# Antibody Fv design against an Rrf2 family transcriptional regulator

The target is an Rrf2 family transcriptional regulator from Candidatus Falkowbacteria.

Target sequence: MFQISAKTDYGLLIMLELARHTDQVVPLSPLAKRLKVSSPYLSQIANHLQKAGLIISREGSGGGYTLARPASKIEVMSVLEALSGEMKVRCTHSGGACPHFRDCGLKSAWPILIDDIKLSLSKRTLSSLLKQTI

Starting Fv, numbered sequentially along each chain: VH: EVQLVESGGGLVQPGGSLRLSCEASEIISNNYSMNWVRQAPGKGLEWVSIIDRKNYIDYADSVKGRFTISRDNSKNTMYLQMNSLRAEDTAVYYCARDLLPRTPGFWGQGTLVTVSS VL: QSVLTQPPSVSAAPGQKVTISCSGSSSNIGRFFVSWYQQLPGTAPKLLIYDNNKRPSGIPDRFSGSKSGTSATLGITGLQTGDEADYYCGTYDEDLEYMVFGGGTKLTVL

Predicted complex (target, then binder):
């Protein structure tokens, strides 16, 4: 049912690359080459992560990025929301855009289900994800 | 030129409460990562708490549940509410602004908190 | 006791060189950037070194930093009497999950 966007996938890959190299400033060009995408494309994704306060742009020789806080203090849900926006369903957040809104037996249930999904994902950290990918 | 001025220190009995303030200089930008770091008399530095630019908050285990960090960006001021104070909390409390993540680069002068009967 | 170990004191004559060590582990120095702080008598700490070996603006180049494995070193050349201070290393510790400082080193310039 859920489909992870290319933007979200590459954004998680950026975060994992930074989490592997916590004592250096990490340029994105080598990652872009390895993933066979343009450096400007990864830089646009990095800009979203930076605006969300998850990574810091670093100047100087070489340039690049570091995590804004330790990987164990970064929830995976925060990365997903930075790249894809808040998780929501059309019925409850579109103010009745669903044609069944007034008669829908699920309108009170969807906020609860979405909150449960958000809570479950918020228990995963970037550090715990990194350990699973090794 | 960042200048930080702490206030609100003093003498308090064990179990008491105290609220520290850290006022930043008149420089307009208000949205920095800010720390509290303390130093017991004759001892080294101990990190206490952080509030980052996106309001992520963290505490040292020794103060978690008793201390609360907050900020009011309209006043360029950070606070530390200290409850259930113990003798071990006796220290000079510094506020400090990060230059880079978890790298306090700009420090205030400190304010003394003494917890004794 | 800090997880970062520094010698309690070091001393040297004016004009000489001194190094101050900071020993940690793979959960801290071995994995994260190290910073160094100077605390002159009666004053607040001041950042000397960040990112292992970089100086903030206004810090003279006679202060240097390095890191190897799980240890970091602050180097001070051309010692001056005004360098007499306490020096602290600082870094993040993955196991404790917060920032830690070394116990401090008192530098005496004789």
């Amino acid at each position: 049912m859920f489909q992870i966007s290319a933007k979200t996938d590459y954004g998680l890959l950026i975060m994992l690359e930074l989490a592997r190299h916590t004592d250096q400033v990490v340029p994105l060009s080598p990652l872009a080459k390895r993933l066979k995408v343009s450096s400007p494309y990864l830089s646009q994704i990095a800009n979203h992560l930076q605006k969300a306060g998850l990574i810091i742009s670093r100047e100087g020789s070489g340039g690049g990025y570091t995590l804004a806080r330790p990987a164990s203090k970064i929830e995976v849900m925060s990365v997903l929301e930075a790249l894809s926006g808040e998780m929501k369903v059309r019925c409850t957040h579109s103010g009745g855009a669903c044609p069944h809104f007034r008669d829908c037996g699920l309108k009170s249930a969807w906020p609860i289900l979405i909150d449960d999904i958000k809570l479950s994902l918020s228990k995963r950290t970037l550090s715990s994800l990194l350990k699973q990918t090794i | 030129e960042v200048q930080l001025v702490e206030s609100g220190g003093g003498l308090v009995q064990p179990g008491g409460s105290l609220r520290l303030s850290c006022e930043a200089s008149e420089i307009i930008s208000n949205n920095y990562s800010m720390n509290w770091v303390r130093q017991a008399p004759g001892k080294g530095l101990e990190w206490v708490s952080i509030i980052d630019r996106k309001n992520y908050i963290d505490y040292a285990d020794s103060v978690k549940g008793r201390f609360t960090i907050s900020r009011d960006n309209s006043k360029n001021t950070m606070y530390l509410q200290m409850n259930s104070l113990r003798a071990e909390d006796t220290a000079v409390y510094y506020c400090a602004r990060d230059l880079l993540p978890r790298t306090p680069g700009f420090w205030g002068q400190g304010t003394l908190v003494t917890v004794s009967s | 006791q800090s997880v970062l170990t520094q010698p309690p004191s070091v001393s040297a004559a004016p004009g000489q060189k001194v190094t101050i060590s900071c020993s940690g582990s793979s959960s801290n120095i071995g994995r994260f950037f190290v910073s160094w702080y100077q605390q002159l008598p009666g004053t607040a700490p001041k950042l000397l070194i960040y990112d292992n070996n970089k100086r903030p603006s206004g810090i003279p180049d006679r202060f240097s930093g390095s890191k190897s494995g799980t240890s970091a070193t602050l180097g001070i050349t051309g010692l001056q009497t005004g360098d007499e201070a306490d020096y602290y290393c600082g870094t993040y510790d993955e196991d404790l999950e917060y920032m830690v400082f070394g116990g401090g080193t008192k530098l005496t310039v004789l």

All structures and binding outcomes here are computed predictions, untested by experiment.

Variant 1. As a result of changing VL tyrosine 92 to methionine, predicted affinity falls. In CDR-L3, Tyr92 rests against target Pro70 and hydrogen-bonds to target Ser72. Methionine keeps the packing but has no hydroxyl for the bond, a likely cost. The salt bridge from VH Asp52 to target Arg69 also disappears.

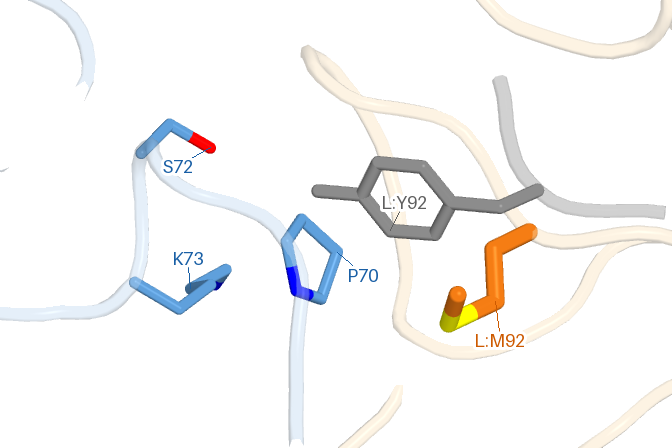
VL tyrosine 92 to methionine beside target Pro70, Ser72 and Lys73, with the old side chain gray, the new one orange and target residues blue. Here and below, any dashes link polar atoms that lie close in one sampled model; some don't hold up in repeat predictions, and the text doesn't count them.

Variant 2. Built from the running best, the VH aspartate 58 to glutamate variant is the weaker predicted binder. Asp58, in CDR-H2, forms a salt bridge with target Lys73. Glutamate keeps the charge, yet the complex cannot be modeled reliably, so the extra length may fit poorly.

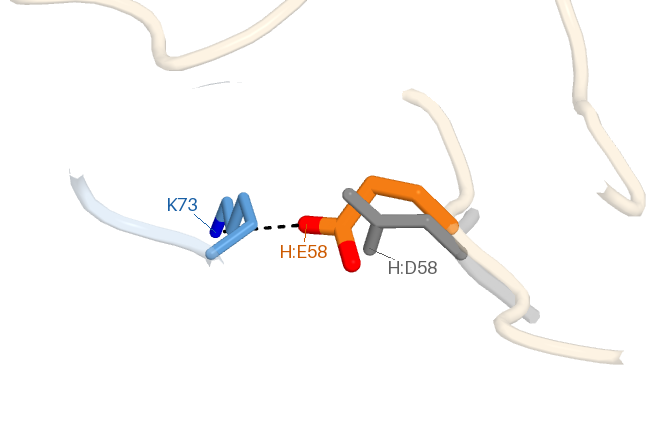
VH aspartate 58 to glutamate, with target Lys73.

Variant 3. Modeling suggests that, on changing VH leucine 100 to aspartate, the binder roughly retains its affinity. This CDR-H3 residue still lies against target Arg58 and adds a salt bridge to it, while VH Pro101 loses touch with target Ala68. The cost of shedding water from the charges may offset their attraction. The starting design remains the running best.

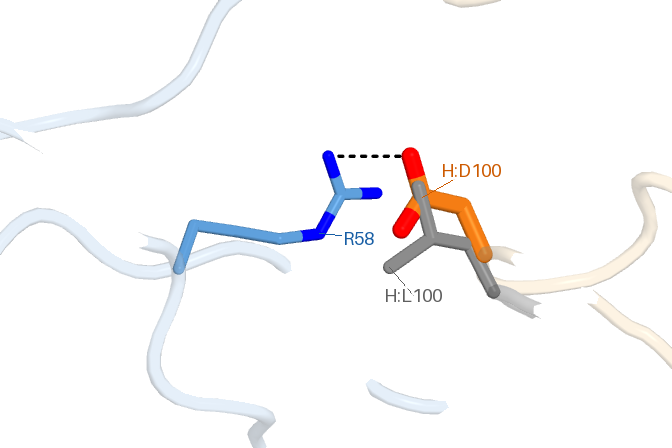
VH leucine 100 to aspartate, with target Arg58.

Variant 4. With VL phenylalanine 32 changed to isoleucine, predicted affinity drops sharply. The phenylalanine ring in CDR-L1 sits against target Thr22, whereas the variant has no dependable placement on the target. A branched side chain may be a poor substitute for a flat ring.

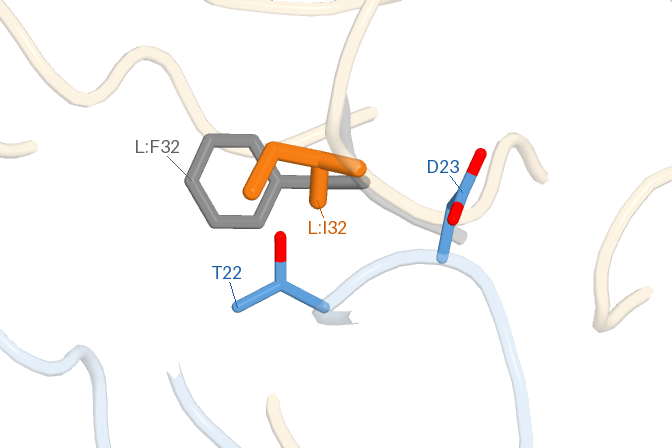
VL phenylalanine 32 to isoleucine, with target Thr22 and Asp23.

Variant 5. Combining VH proline 101 to threonine with VL methionine 99 to asparagine gives a stronger predicted binder, the new running best. Thr101 touches target Ile56 and Ala68 as proline did, and neither residue at VL 99 steadily contacts the target. VL framework Lys67 adds packing against target Asp23. These contacts explain little, and neither substitution can be credited alone.

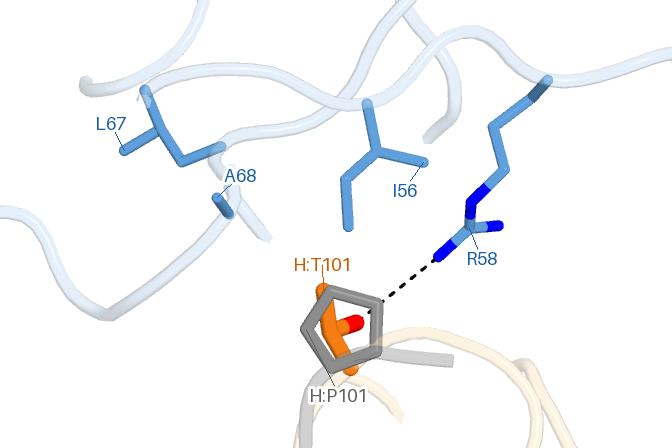
VH proline 101 to threonine, with target Ile56, Arg58, Leu67 and Ala68.

Variant 6. On changing VH arginine 102 to histidine, the modeled binder loses affinity. Both side chains meet target Pro70 from CDR-H3, but VL Lys67 gives up its packing against target Asp23. Arginine's length or charge may matter, though the local contacts do not show why.

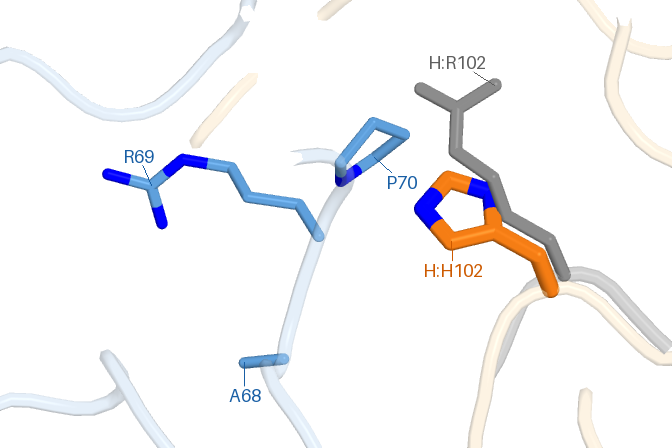
VH arginine 102 to histidine, with target Ala68, Arg69 and Pro70.

Variant 7. As a result of changing VL phenylalanine 32 to leucine, much predicted affinity is lost. As with isoleucine, removing the ring beside target Thr22 leaves the binding arrangement uncertain. Hydrophobicity alone appears insufficient here.

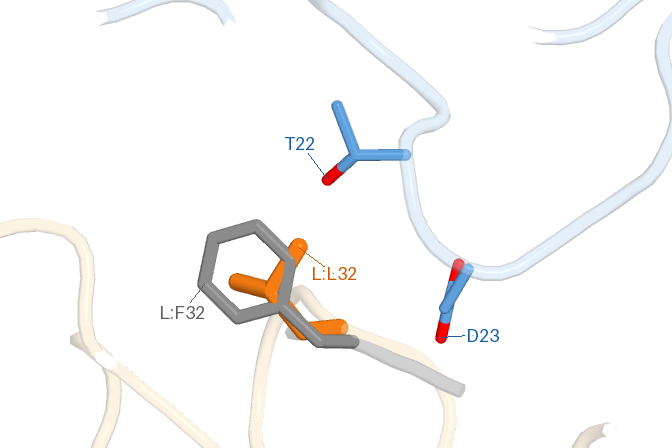
VL phenylalanine 32 to leucine, with target Thr22 and Asp23.

Variant 8. The variant pairing VH tyrosine 56 to leucine with VH aspartate 58 to glutamine is predicted to bind far more weakly than the running best. It removes a CDR-H2 ring lying against target Arg69 and Lys73, along with a charge paired with that lysine. No trustworthy complex emerges, and either loss could be responsible.

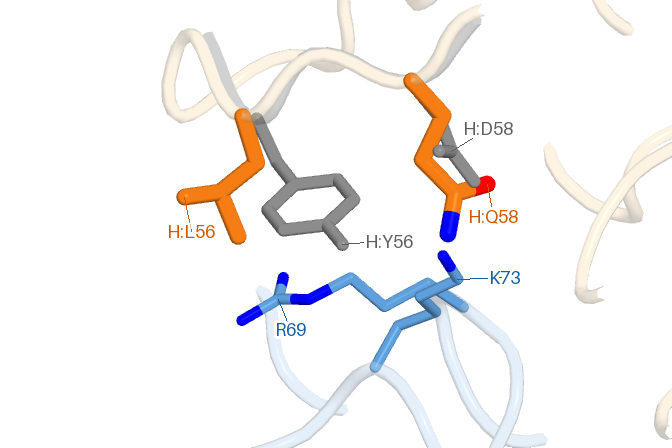
VH tyrosine 56 to leucine and aspartate 58 to glutamine, overlaid on the earlier design's pose, with target Arg69 and Lys73.

Variant 9. Modeling suggests that changing VL phenylalanine 32 to tyrosine gains affinity, and the substitution is carried forward. The ring keeps its contact with target Thr22 and reaches target Pro70, while a hydrogen bond forms to the backbone of target Ala71, presumably through the added hydroxyl. VH Thr101 also shifts, leaving target Ile56 to touch target Arg69 and hydrogen-bond to the target Leu67 backbone.

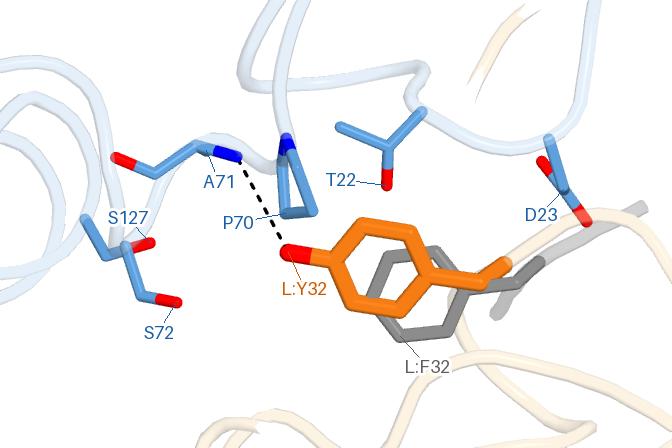
VL phenylalanine 32 to tyrosine, with target Thr22, Asp23, Pro70, Ala71, Ser72 and Ser127.

Variant 10. With VL glutamate 97 changed to threonine, predicted affinity falls steeply. Glu97, in CDR-L3, holds target Lys73 through a salt bridge and a backbone hydrogen bond. Short, neutral threonine makes no lasting contact, and VH Thr101 loses its bond to target Leu67. The charge pair probably helps anchor the wider interface.

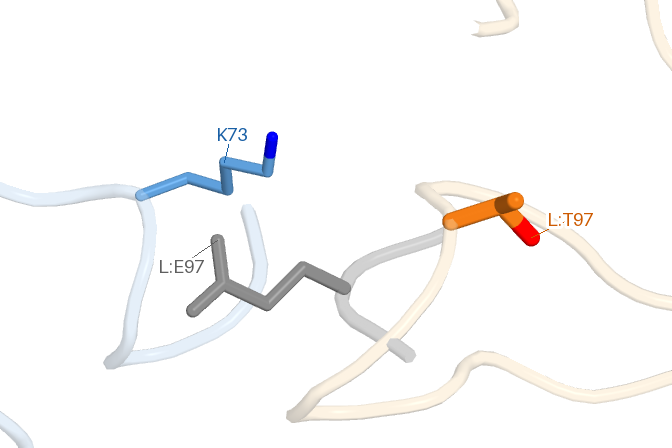
VL glutamate 97 to threonine, with target Lys73.

Variant 11. Changing VH aspartate 58 to arginine together with VL aspartate 51 to serine produces a much weaker predicted binder. The first puts a positive charge where an acid paired with target Lys73, and the second removes the CDR-L2 partner of target Arg58. Repulsion and lost salt bridges are plausible causes, but the modeled placement is unreliable and the effects cannot be separated.

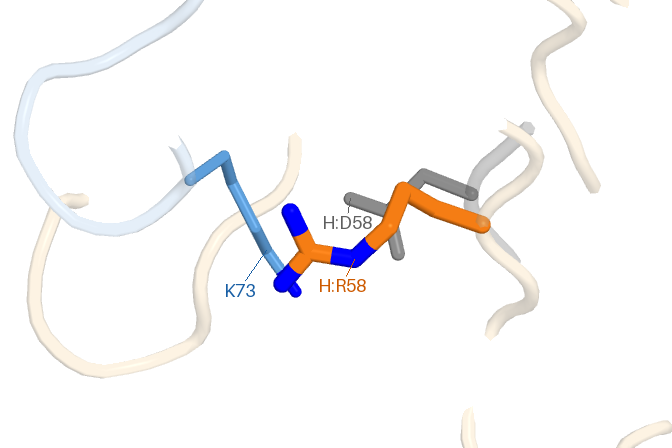
VH aspartate 58 to arginine, overlaid on the earlier design's pose, with target Lys73.

Variant 12. On changing VL tyrosine 92 to aspartate, the modeled binder loses a great deal of affinity. Aspartate still touches target Pro70 but gives up the packing against target Lys73 and the hydrogen bond to target Ser72. Together with the methionine result, this suggests that the site needs a large ring with a polar tip.

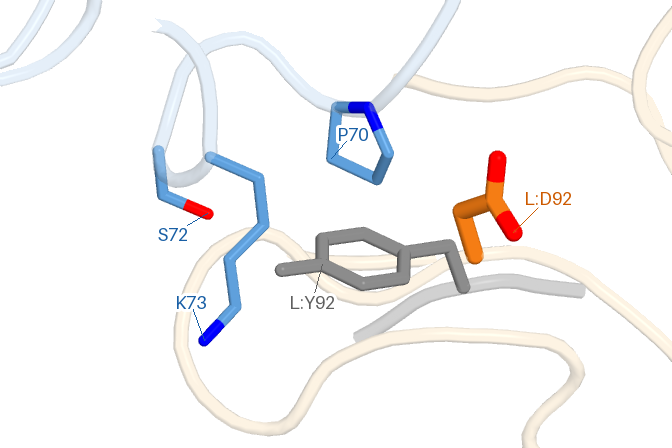
VL tyrosine 92 to aspartate, with target Pro70, Ser72 and Lys73.

Variant 13. As a result of changing VH arginine 102 to glutamine, predicted affinity declines sharply. Glutamine leaves target Pro70 for target Ile56 and Ala68, hydrogen-bonding to target Thr66 and the backbone of target Leu67 and Ala68. VH Thr101 loses its own bond to Leu67, and VL Tyr32 leaves Pro70. The new bonds seem to come at the expense of a better arrangement.

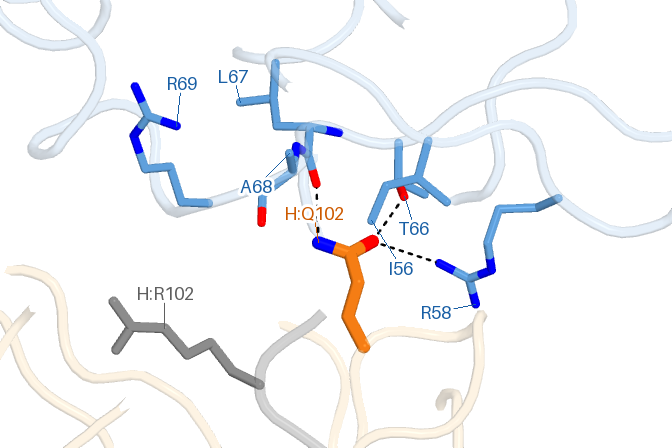
VH arginine 102 to glutamine, with the old binder overlaid on the new pose, near target Ile56, Arg58, Thr66, Leu67, Ala68 and Arg69.

Variant 14. The variant carrying VH tyrosine 56 to tryptophan and VL phenylalanine 33 to alanine is predicted to bind far more weakly than the running best. Tryptophan preserves contact with target Arg69 and Lys73. In CDR-L1, Phe33 covers target Asp23 and Gln24, whereas alanine only grazes Asp23. That lost surface is a likely cause, although the bulkier tryptophan may contribute.

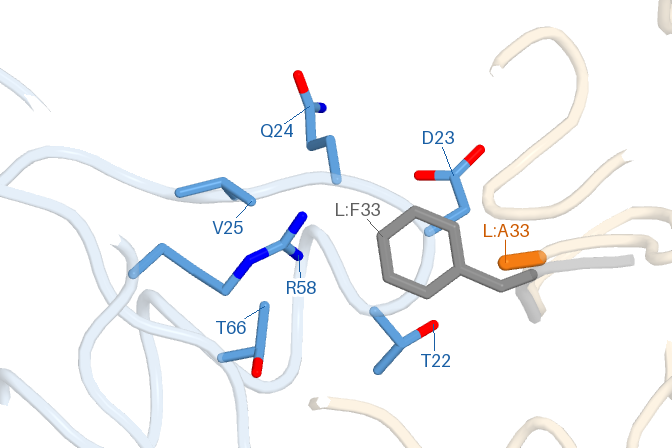
VL phenylalanine 33 to alanine, with target Thr22, Asp23, Gln24, Val25, Arg58 and Thr66.

Variant 15. Modeling suggests that changing VH leucine 100 to tyrosine gains affinity, making this the running best. Tyrosine stays against target Arg58 and extends to target Ile56, so broader packing may offer more than aspartate's salt bridge did. The gain comes even though VL Tyr32 loses its contacts with target Pro70 and Ala71.

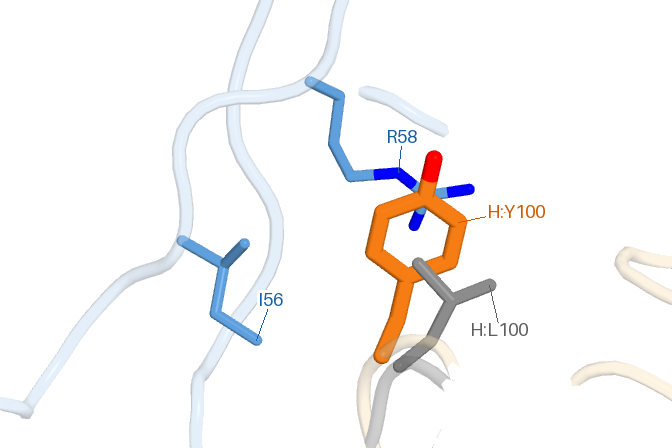
VH leucine 100 to tyrosine, with target Ile56 and Arg58.

Variant 15 is the best design overall, carrying VH Tyr100 and Thr101 with VL Tyr32 and Asn99. Its interface is modeled with confidence, and its predicted binding is far better than that of the starting design.

Final sequence: VH: EVQLVESGGGLVQPGGSLRLSCEASEIISNNYSMNWVRQAPGKGLEWVSIIDRKNYIDYADSVKGRFTISRDNSKNTMYLQMNSLRAEDTAVYYCARDLYTRTPGFWGQGTLVTVSS VL: QSVLTQPPSVSAAPGQKVTISCSGSSSNIGRYFVSWYQQLPGTAPKLLIYDNNKRPSGIPDRFSGSKSGTSATLGITGLQTGDEADYYCGTYDEDLEYNVFGGGTKLTVL

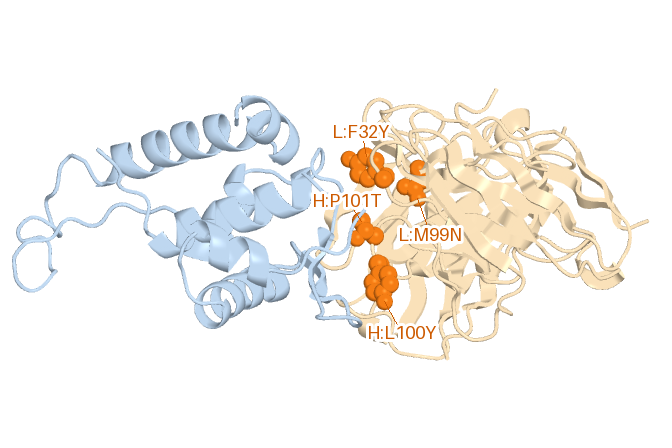
The final complex, with the target pale blue, the binder pale orange and side chains that differ from the start as orange spheres.

The predictions favor acidic partners for the target's basic residues. Target Lys73 is best met by VL Glu97 and the short VH Asp58. VH Asp52 and VL Asp51 pair with target Arg69 and Arg58, respectively, though neither is tested alone.

They also favor aromatic packing: VH Tyr100 across target Ile56 and Arg58, VL Tyr92 at target Pro70 and Ser72, and VL Tyr32 at target Thr22. VH Tyr56 against target Arg69 and Lys73, and VL Phe33 against target Asp23 and Gln24, look worth keeping on the evidence of paired substitutions. Arginine is preferred at VH 102, beside target Pro70, and threonine at VH 101 can bond to the target backbone.

The modeled results argue against replacing the rings at VL 32 and 92 with nonaromatic side chains, disturbing the acids around target Lys73, or adding hydrogen bonds that displace existing contacts.